Client: My target is a barstar family protein from Commensalibacter sp. TBRC 10068: MIKENERLFKTNKTEQEISNLTLQINYHYHDCIGLVCRGDRMKTWQGFANELSAVLQFPYYFSNNGNSLSECICDLDWICKRKIFVFITNAEQILIEESYGFLHYFERSVEEVPIDSLKYYNEEKHVYYIFQNIDQDFPLFEDKELSDFI

The starting design is a 94-residue minibinder: MSEEEEPGLLRLQKRLDRAARRAGRSDEKLKEKLEKILEMLENSKNPNSEFYKEIKEKLEKIAKEVKDDTEAGKEAKEEILSIVEQAEELEEMA

Structure prediction before any mutation:
């Protein structure tokens, strides 16, 4: 069973270091994908929804509301990789122009994706979110080796 | 991937399954009601418009019975009503 705090992480890496890390993931770890969302594009609800839908390739039925976002981010069956690493740069800027939070979307995503993938496809998939510049008391991604996620 | 399944049916099953799991954290009776509907979806063969209408009506009844005086209840009710909309779309398309 995956510990809840081992699926949401923070990082002290710079944007360039994050970019380089995603290249390493994508070139050397065939079952994995590294993706980057830019928090500076996610200050409003529309920006938040647009960045996630584009980076995570949400399907045609995605609509611009919270229930639809939750459905798509908790599914991810269209991404044919066993481990999905989503780095979010400048995460302190997410929804700063709105009056509501964002963490529950990611908390549900990391919990539900493996349950659904195992039940419906008999192959456990995991998604991990790594937030740059966030105040939350999440573990540092740097404290783990990529092999620890196998 | 799911080329052999009705894509709309599988999508509905997944949403209902998540709703049932989330409900089970605070309301076991609600979870059980949602799981009964999920079982209907899982056992269905060649569902038609009347089947989706029945699913929609059962979910609407469940949503009306959810106590919405807590944040968990409000959230569950909103989620179930969103699933009702999806069932309605399938009813219209079938």
């Amino acid at each position: 069973m995956i510990k809840e705090n081992e699926r949401l992480f923070k990082t002290n890496k710079t944007e360039q270091e994050i970019s380089n890390l995603t290249l390493q993931i994508n070139y050397h770890y065939h079952d994995c994908i590294g993706l980057v969302c830019r928090g500076d594009r996610m200050k409003t609800w529309q920006g938040f929804a647009n960045e996630l839908s584009a980076v995570l390739q949400f399907p045609y039925y995605f609509s611009n509301n919270g229930n639809s976002l939750s459905e798509c981010i908790c599914d991810l069956d269209w991404i044919c990789k066993r481990k999905i690493f989503v780095f979010i740069t400048n995460a302190e800027q997410i929804l700063i122009e709105e009056s509501y939070g964002f963490l529950h979307y990611f908390e549900r995503s990391v919990e539900e994706v493996p349950i659904d993938s195992l039940k419906y496809y008999n192959e456990e998939k995991h998604v991990y979110y790594i937030f740059q510049n966030i105040d939350q008391d999440f573990p540092l991604f740097e404290d783990k080796e990529l092999s620890d996620f196998i | 991937m799911s080329e052999e399944e009705e894509p709309g049916l599988l999508r509905l099953q997944k949403r209902l399954d998540r709703a049932a799991r989330r409900a089970g954290r605070s309301d076991e009776k609600l979870k059980e009601k949602l799981e009964k509907i999920l079982e209907m979806l899982e056992n269905s063969k060649n569902p038609n418009s009347e089947f989706y209408k029945e699913i929609k009506e059962k979910l609407e009844k469940i949503a009306k019975e959810v106590k919405d005086d807590t944040e968990a209840g409000k959230e569950a009710k909103e989620e179930i009503l969103s699933i009702v909309e999806q069932a309605e779309e399938l009813e219209e398309m079938a």

What does the site look like?

Consultant: It is mostly helical and acidic. The target presents Glu71, Asp75, Asp77, Glu111, Glu112 and Asp116, alongside Tyr61, Tyr120, Tyr121 and the basic Arg108 and Lys119. The binder lays its arginine-rich helix 1 across them, with a few contacts from helices 2 and 4. Every structure and binding verdict here comes from computation rather than experiment. Substitutions are always in the binder, and the partners they touch belong to the target. Each variant is built on, and compared with, the incumbent, the best design so far.

Client: What about tyrosine in place of Arg21, glutamine in place of Glu75 and tyrosine in place of Gln86?

Consultant: Arg21, on helix 1, pairs with Asp116 and rests against Ile115. On helix 4, Glu75 pairs with Arg108 and Gln86 grazes Glu71. The variant is a poorer predicted binder. Tyr21 keeps Ile115 and hydrogen-bonds to Glu111, which probably cannot repay the lost salt bridges.

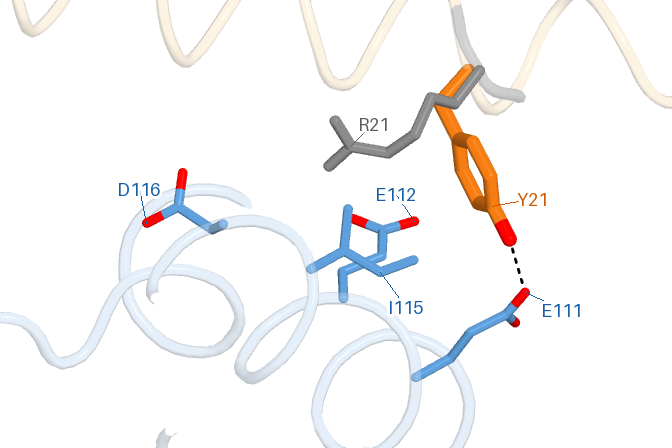
Tyrosine in place of Arg21 near target Glu111, Ile115 and Asp116, with the old side chain gray, the new orange and target residues blue. Only one of the repeated predictions is pictured each time, with dashes for its possible hydrogen bonds; the text goes by what most predictions agree on, which may be fewer bonds.

Client: Leucine in place of Arg15, glutamine in place of Arg22 and lysine in place of Arg25?

Consultant: These helix 1 arginines pair with Glu71, Glu112 and Glu111, respectively. The calculation strongly disfavors the variant. No reliable pose emerges, so contacts cannot explain why.

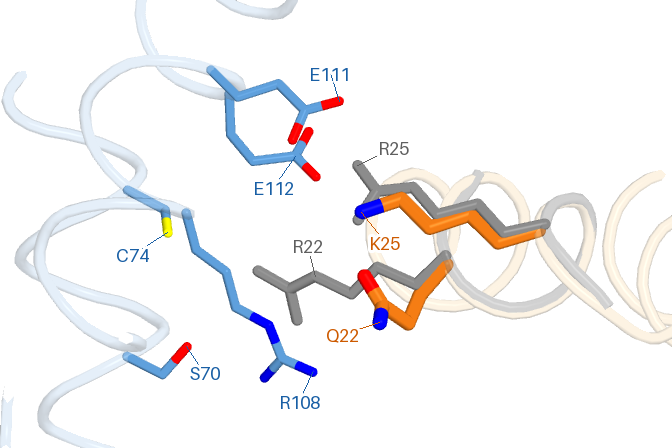
Glutamine in place of Arg22 and lysine in place of Arg25, overlaid near target Arg108, Glu111 and Glu112.

Client: Methionine in place of Ser2 and tryptophan in place of Asp17?

Consultant: Ser2, in a loop, has no lasting partner. Asp17, on helix 1, bonds with Lys119 and Tyr120 but sits near the like-charged Asp116. This is a much poorer predicted binder. Trp17 touches all three, yet binder Arg18 loses its packing against Cys74 and Glu112, suggesting that the bulky ring disturbs its neighbor.

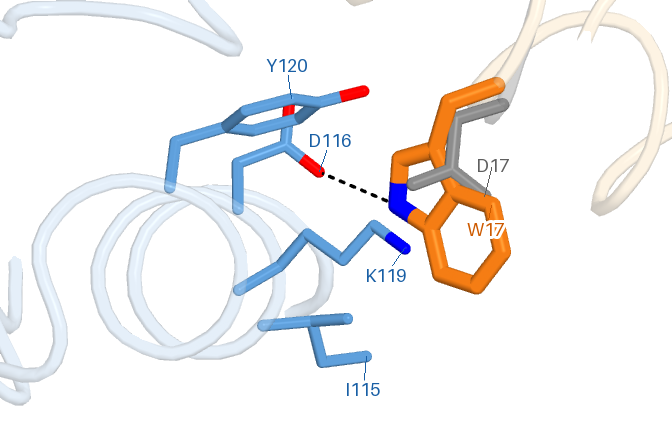
Tryptophan in place of Asp17, beside target Asp116, Lys119 and Tyr120.

Client: Glutamine in place of Arg22 and lysine in place of Arg25, now with asparagine in place of Lys67?

Consultant: Besides pairing with Glu112, Arg22 presses against the positive Arg108. Arg25 pairs with Glu111, and Lys67 is a loop residue without a partner. The calculation favors this variant, making it the incumbent. Gln22 still lies against Arg108, Lys25 keeps Glu111, and binder Glu79 takes over the Arg108 salt bridge from Glu75. Relief of charge repulsion may contribute, though no substitution is isolated.

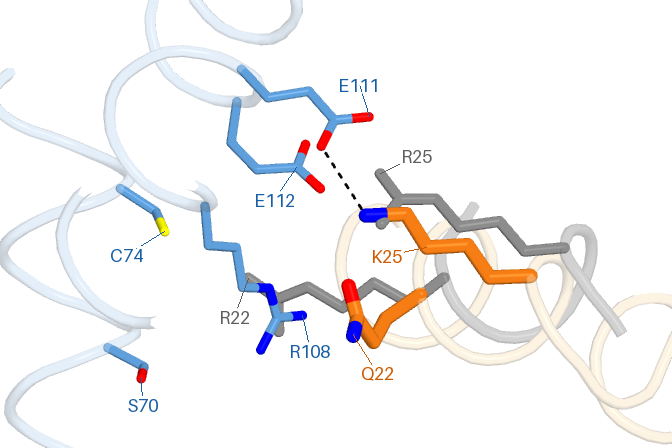
Glutamine in place of Arg22 and lysine in place of Arg25, with target Arg108, Glu111 and Glu112.

Client: Histidine in place of Pro7 and glycine in place of Asp17?

Consultant: Pro7, early in helix 1, makes no lasting contact, while Asp17 still engages Lys119 and Tyr120 near Asp116. The result is a better predicted binder and becomes the incumbent. His7 settles against Tyr61, and Gly17 has no partner. The new ring contact, the removal of an acid beside Asp116, or both could be responsible.

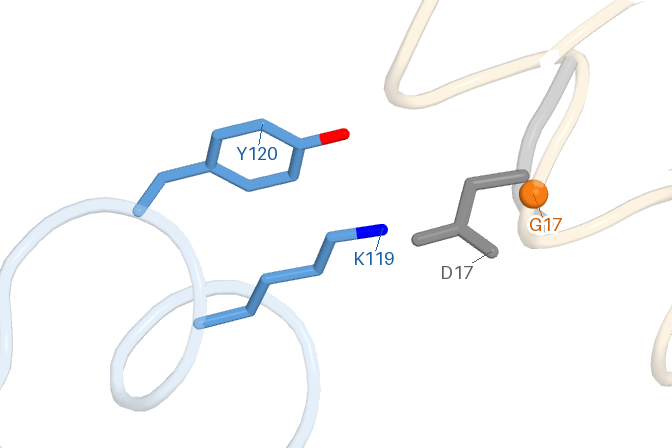
Glycine in place of Asp17, near target Lys119 and Tyr120.

Client: Methionine in place of His7, lysine in place of Arg18 and histidine in place of Glu79?

Consultant: His7 touches Tyr61, and Glu79, on helix 4, pairs with Arg108. Arg18, midway along helix 1, contacts Cys74, Arg108, Glu112 and Asp116. The variant is heavily disfavored. The pose shifts, Met7 leaves Tyr61 and His79 turns to Asn67 and Glu71. Lys18 keeps Asp116 but loses Arg108 and Glu112, perhaps for want of arginine's broad hydrogen-bonding head.

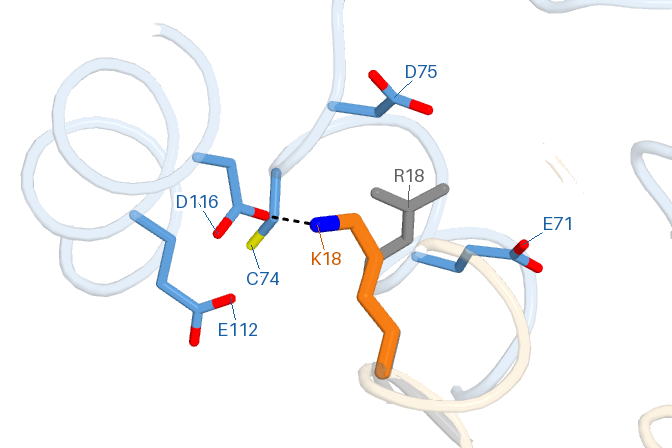
Lysine in place of Arg18, overlaid near target Cys74, Glu112 and Asp116.

Client: Leucine in place of Arg15 and alanine in place of Val84?

Consultant: Arg15 both lies against Glu71 and pairs with its charge; Val84, on helix 4, has no partner. Predicted binding is about the same, so the incumbent stays. Leu15 keeps the packing, and the salt bridge seems dispensable here, possibly because binder Arg11 also pairs with Glu71.

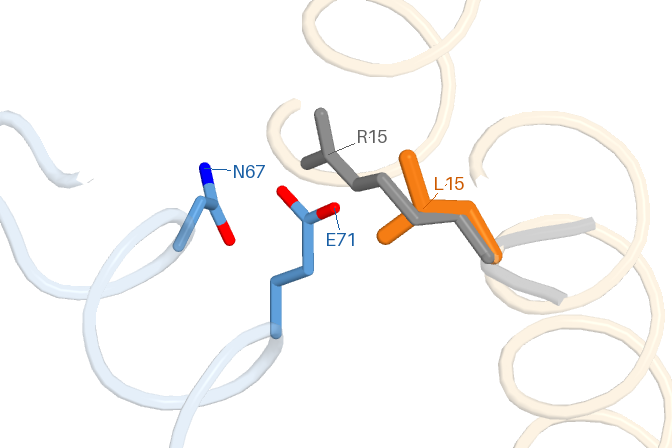
Leucine in place of Arg15, near target Asn67 and Glu71.

Client: Valine in place of Leu10 and serine in place of Lys25?

Consultant: On helix 1, Leu10 leans on Tyr120 and Lys25 pairs with Glu111. This one is disfavored by the calculation. Val10 still reaches Tyr120, but Ser25 loses its partner, so the missing salt bridge is a plausible cause.

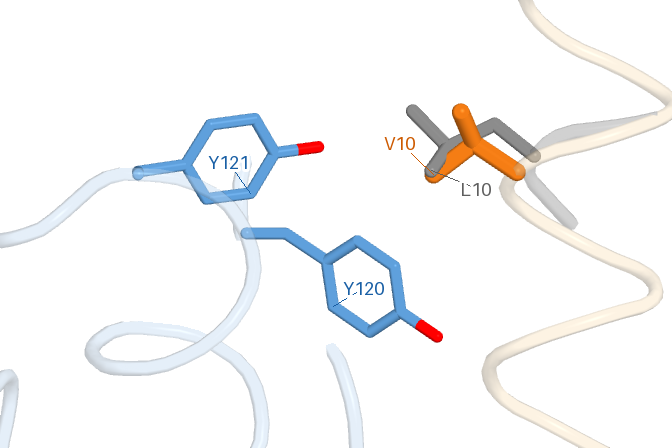
Valine in place of Leu10, beside target Tyr120 and Tyr121.

Client: Alanine in place of Arg21 and glutamate in place of Gln22?

Consultant: Arg21 now bridges Glu112 and Asp116 while covering Ile115, and Gln22 meets Arg108. The variant is a far poorer predicted binder. Ala21 loses those contacts, the binder shifts and Glu22 ends up at target Asn67. Removing a positive charge while adding a negative one probably suits this acidic patch badly.

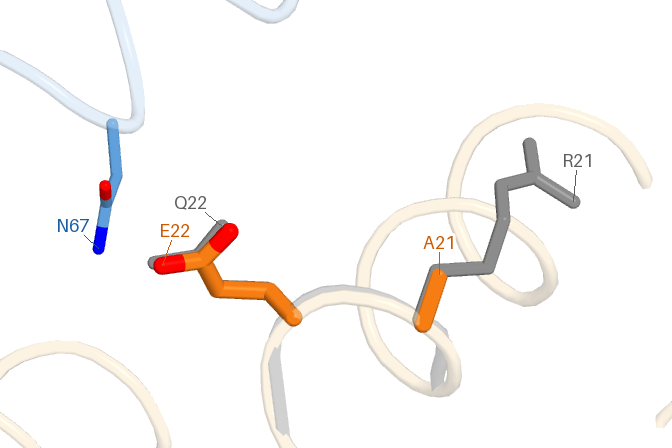
Alanine in place of Arg21 and glutamate in place of Gln22, overlaid with target Asn67.

Client: Histidine in place of Arg11, glutamate in place of Gln22 and methionine in place of Glu78?

Consultant: Arg11, on helix 1, lies against Tyr61 and pairs with Glu71. Gln22 meets Arg108, and Glu78, on helix 4, brushes target Asn67. The calculation disfavors this by a wide margin. His11 retains only Tyr61, and Met78 has no partner. Glu22 gains a salt bridge to Arg108 as binder Glu79 loses its own, so the lost Glu71 pairing may go uncompensated.

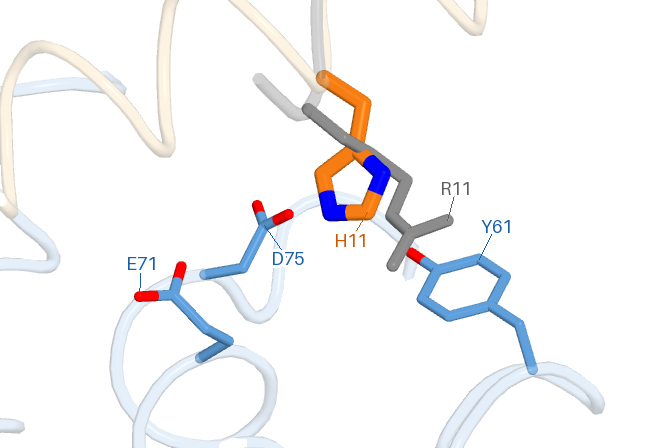
Histidine in place of Arg11, with target Tyr61, Glu71 and Asp75.

Client: Glutamate in place of Leu10, tryptophan in place of Gln13 and lysine in place of Arg18?

Consultant: Leu10 rests on Tyr120, which Gln13 only skims, and Arg18 reaches from Cys74 to Asp116. This is a much poorer predicted binder. With no dependable pose, I can only suspect the charge at a hydrophobic contact or the loss of arginine's interactions.

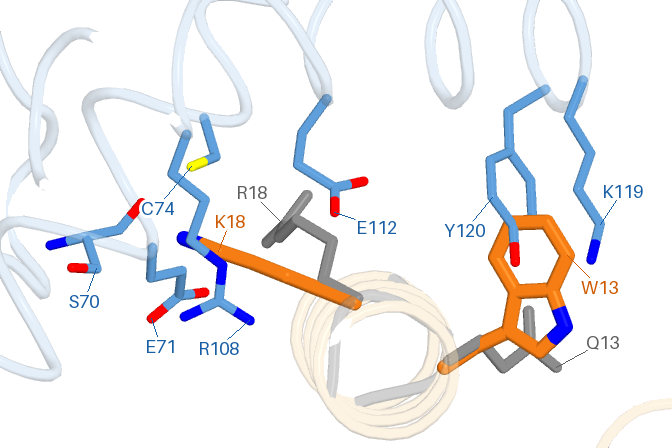
Lysine in place of Arg18 and tryptophan in place of Gln13, overlaid near target Cys74, Glu112 and Tyr120.

Client: Glutamine in place of Arg11, lysine in place of Arg21 and serine in place of Gln22?

Consultant: Arg11 pairs with Glu71, Arg21 pairs with Glu112 and Asp116, and Gln22 touches Arg108. The variant is strongly disfavored. Its placement is too uncertain to read, though giving up both arginines may loosen separate anchors.

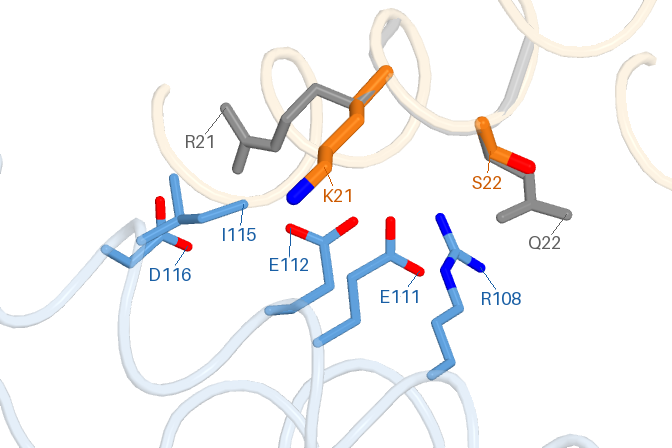
Lysine in place of Arg21 and serine in place of Gln22, overlaid near target Arg108, Glu112 and Asp116.

Client: Leucine in place of Gln13 and histidine in place of Lys14?

Consultant: Gln13 skims Tyr120. Its helix 1 neighbor Lys14 bridges Asp75 and Asp77, nestles against Tyr120 and Tyr121, and hydrogen-bonds to the latter. The outcome is a far poorer predicted binder, without a trustworthy pose. Histidine, shorter and mostly neutral, presumably cannot satisfy the aspartates.

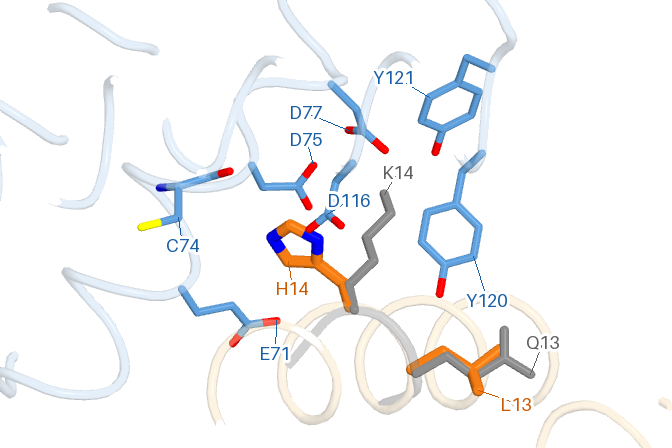
Histidine in place of Lys14 and leucine in place of Gln13, overlaid near target Asp75, Asp77 and Tyr120.

Client: Tyrosine in place of Glu42 and leucine in place of Glu78?

Consultant: Glu42 reaches from helix 2 to pair with Lys119, and Glu78 brushes target Asn67. The calculation sharply disfavors the variant. In a shifted pose, Tyr42 merely grazes Tyr61, Leu78 has no partner and contacts with Arg108 disappear. The Lys119 salt bridge may help orient the binder.

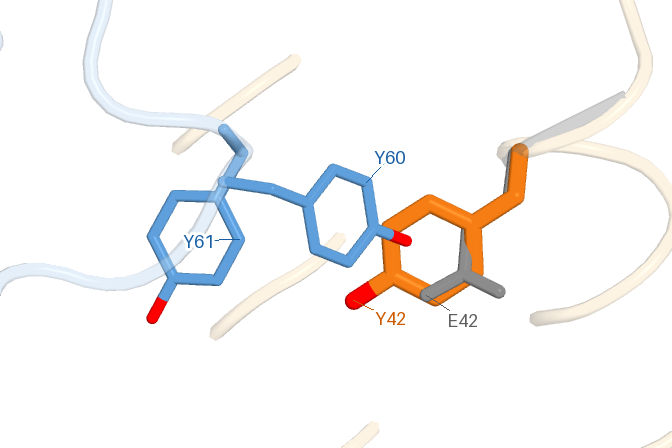
Tyrosine in place of Glu42, overlaid near target Tyr60 and Tyr61.

Client: Tyrosine in place of Leu10 and histidine in place of Arg15?

Consultant: Leu10 contacts Tyr120, and Arg15 pairs with Glu71. This is a poorer predicted binder. Both rings keep those partners, but the salt bridge goes and binder Lys14 loses its packing against Tyr121. Since leucine is tolerated at position 15 in this incumbent, the bulkier Tyr10 may be the problem.

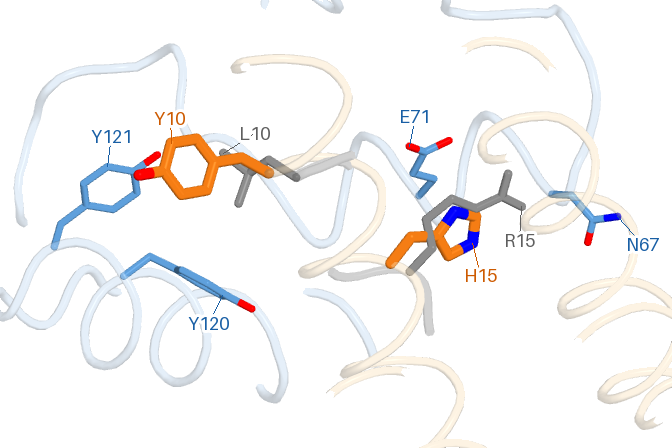
Tyrosine in place of Leu10 and histidine in place of Arg15, with target Glu71, Tyr120 and Tyr121.

Client: Tyrosine in place of Arg11, leucine in place of Ser82 and asparagine in place of Gln86?

Consultant: Arg11 engages Tyr61 and Glu71. On helix 4, Ser82 meets target Asn67 and Gln86 grazes Glu71. The variant is heavily disfavored. Tyr11 keeps Tyr61 and Leu82 keeps Asn67, while Asn86 has no partner. As with histidine at position 11, the missing Glu71 salt bridge is a likely factor.

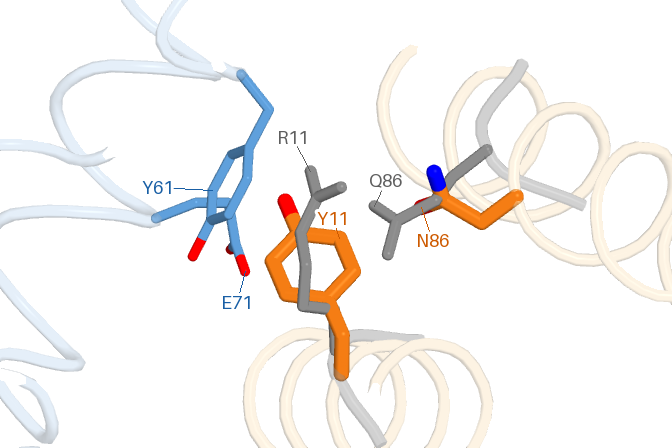
Tyrosine in place of Arg11 and asparagine in place of Gln86, with target Tyr61 and Glu71.

Client: Asparagine in place of Arg15, histidine in place of Arg18 and aspartate in place of Arg21?

Consultant: Between them, these arginines pair with Glu71, Glu112 and Asp116. The result is a much poorer predicted binder. It docks differently, with His18 at Trp45 and Tyr105, and Asp21 near the like-charged Glu98. The helix probably no longer complements the acidic site.

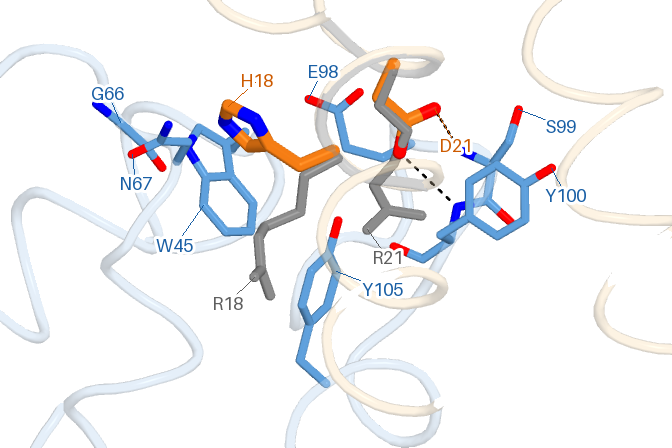
Histidine in place of Arg18 and aspartate in place of Arg21, overlaid near target Trp45, Glu98 and Tyr105.

Client: Tryptophan in place of Gln13, arginine in place of Lys14 and isoleucine in place of Arg15?

Consultant: Gln13 skims Tyr120, Lys14 bridges Asp75 and Asp77, and Arg15 pairs with Glu71. The calculation strongly disfavors this variant. It adopts another pose, where Arg14 only brushes Tyr61 and the other two lack partners. Charge alone may not suffice at position 14, although the accompanying substitutions could equally be responsible.

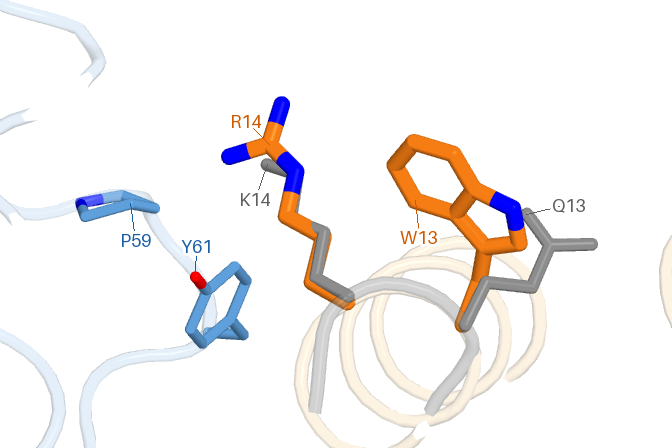
Arginine in place of Lys14 and tryptophan in place of Gln13, overlaid near target Pro59 and Tyr61.

Client: Which design comes out best overall?

Consultant: The incumbent carrying His7, Gly17, Gln22, Lys25 and Asn67, a better predicted binder than the start, with a confidently modelled interface: MSEEEEHGLLRLQKRLGRAARQAGKSDEKLKEKLEKILEMLENSKNPNSEFYKEIKEKLEKIAKEVNDDTEAGKEAKEEILSIVEQAEELEEMA

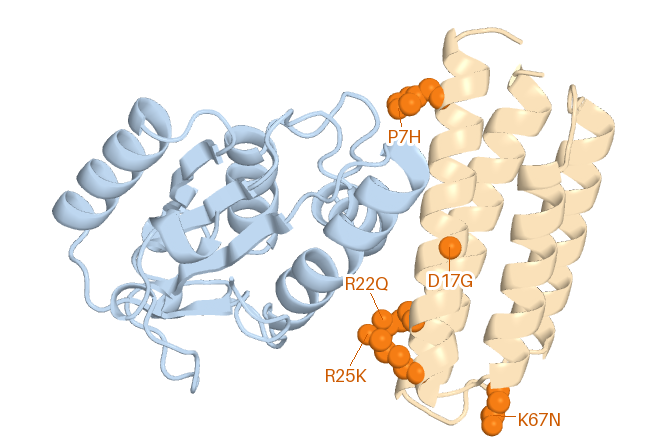
The final complex, target pale blue and binder pale orange, with side chains that differ from the start as orange spheres.

Client: So what does this target want from a binder?

Consultant: The predictions favor a positively charged helix face, though combined substitutions leave individual roles inferred. Its core is Arg11 for target Tyr61 and Glu71, Lys14 for Asp75 and Asp77, and Arg18 and Arg21 for Glu112 and Asp116.

Around that core, they favor His7 against Tyr61, a medium-sized hydrophobic Leu10 against Tyr120, tiny uncharged Gly17, and neutral Gln22 beside Arg108. Binder Lys25, Glu42 and Glu79 supply opposite charges for target Glu111, Lys119 and Arg108. Position 15 accepts leucine in the incumbent, although that substitution is part of a strongly disfavored variant of the starting design.

The calculations argue against bulky aromatics at positions 10 and 17, acids at 21 and 22, and trading salt bridges for packing. Every variant that replaces a core residue is disfavored, even when the replacement keeps the positive charge.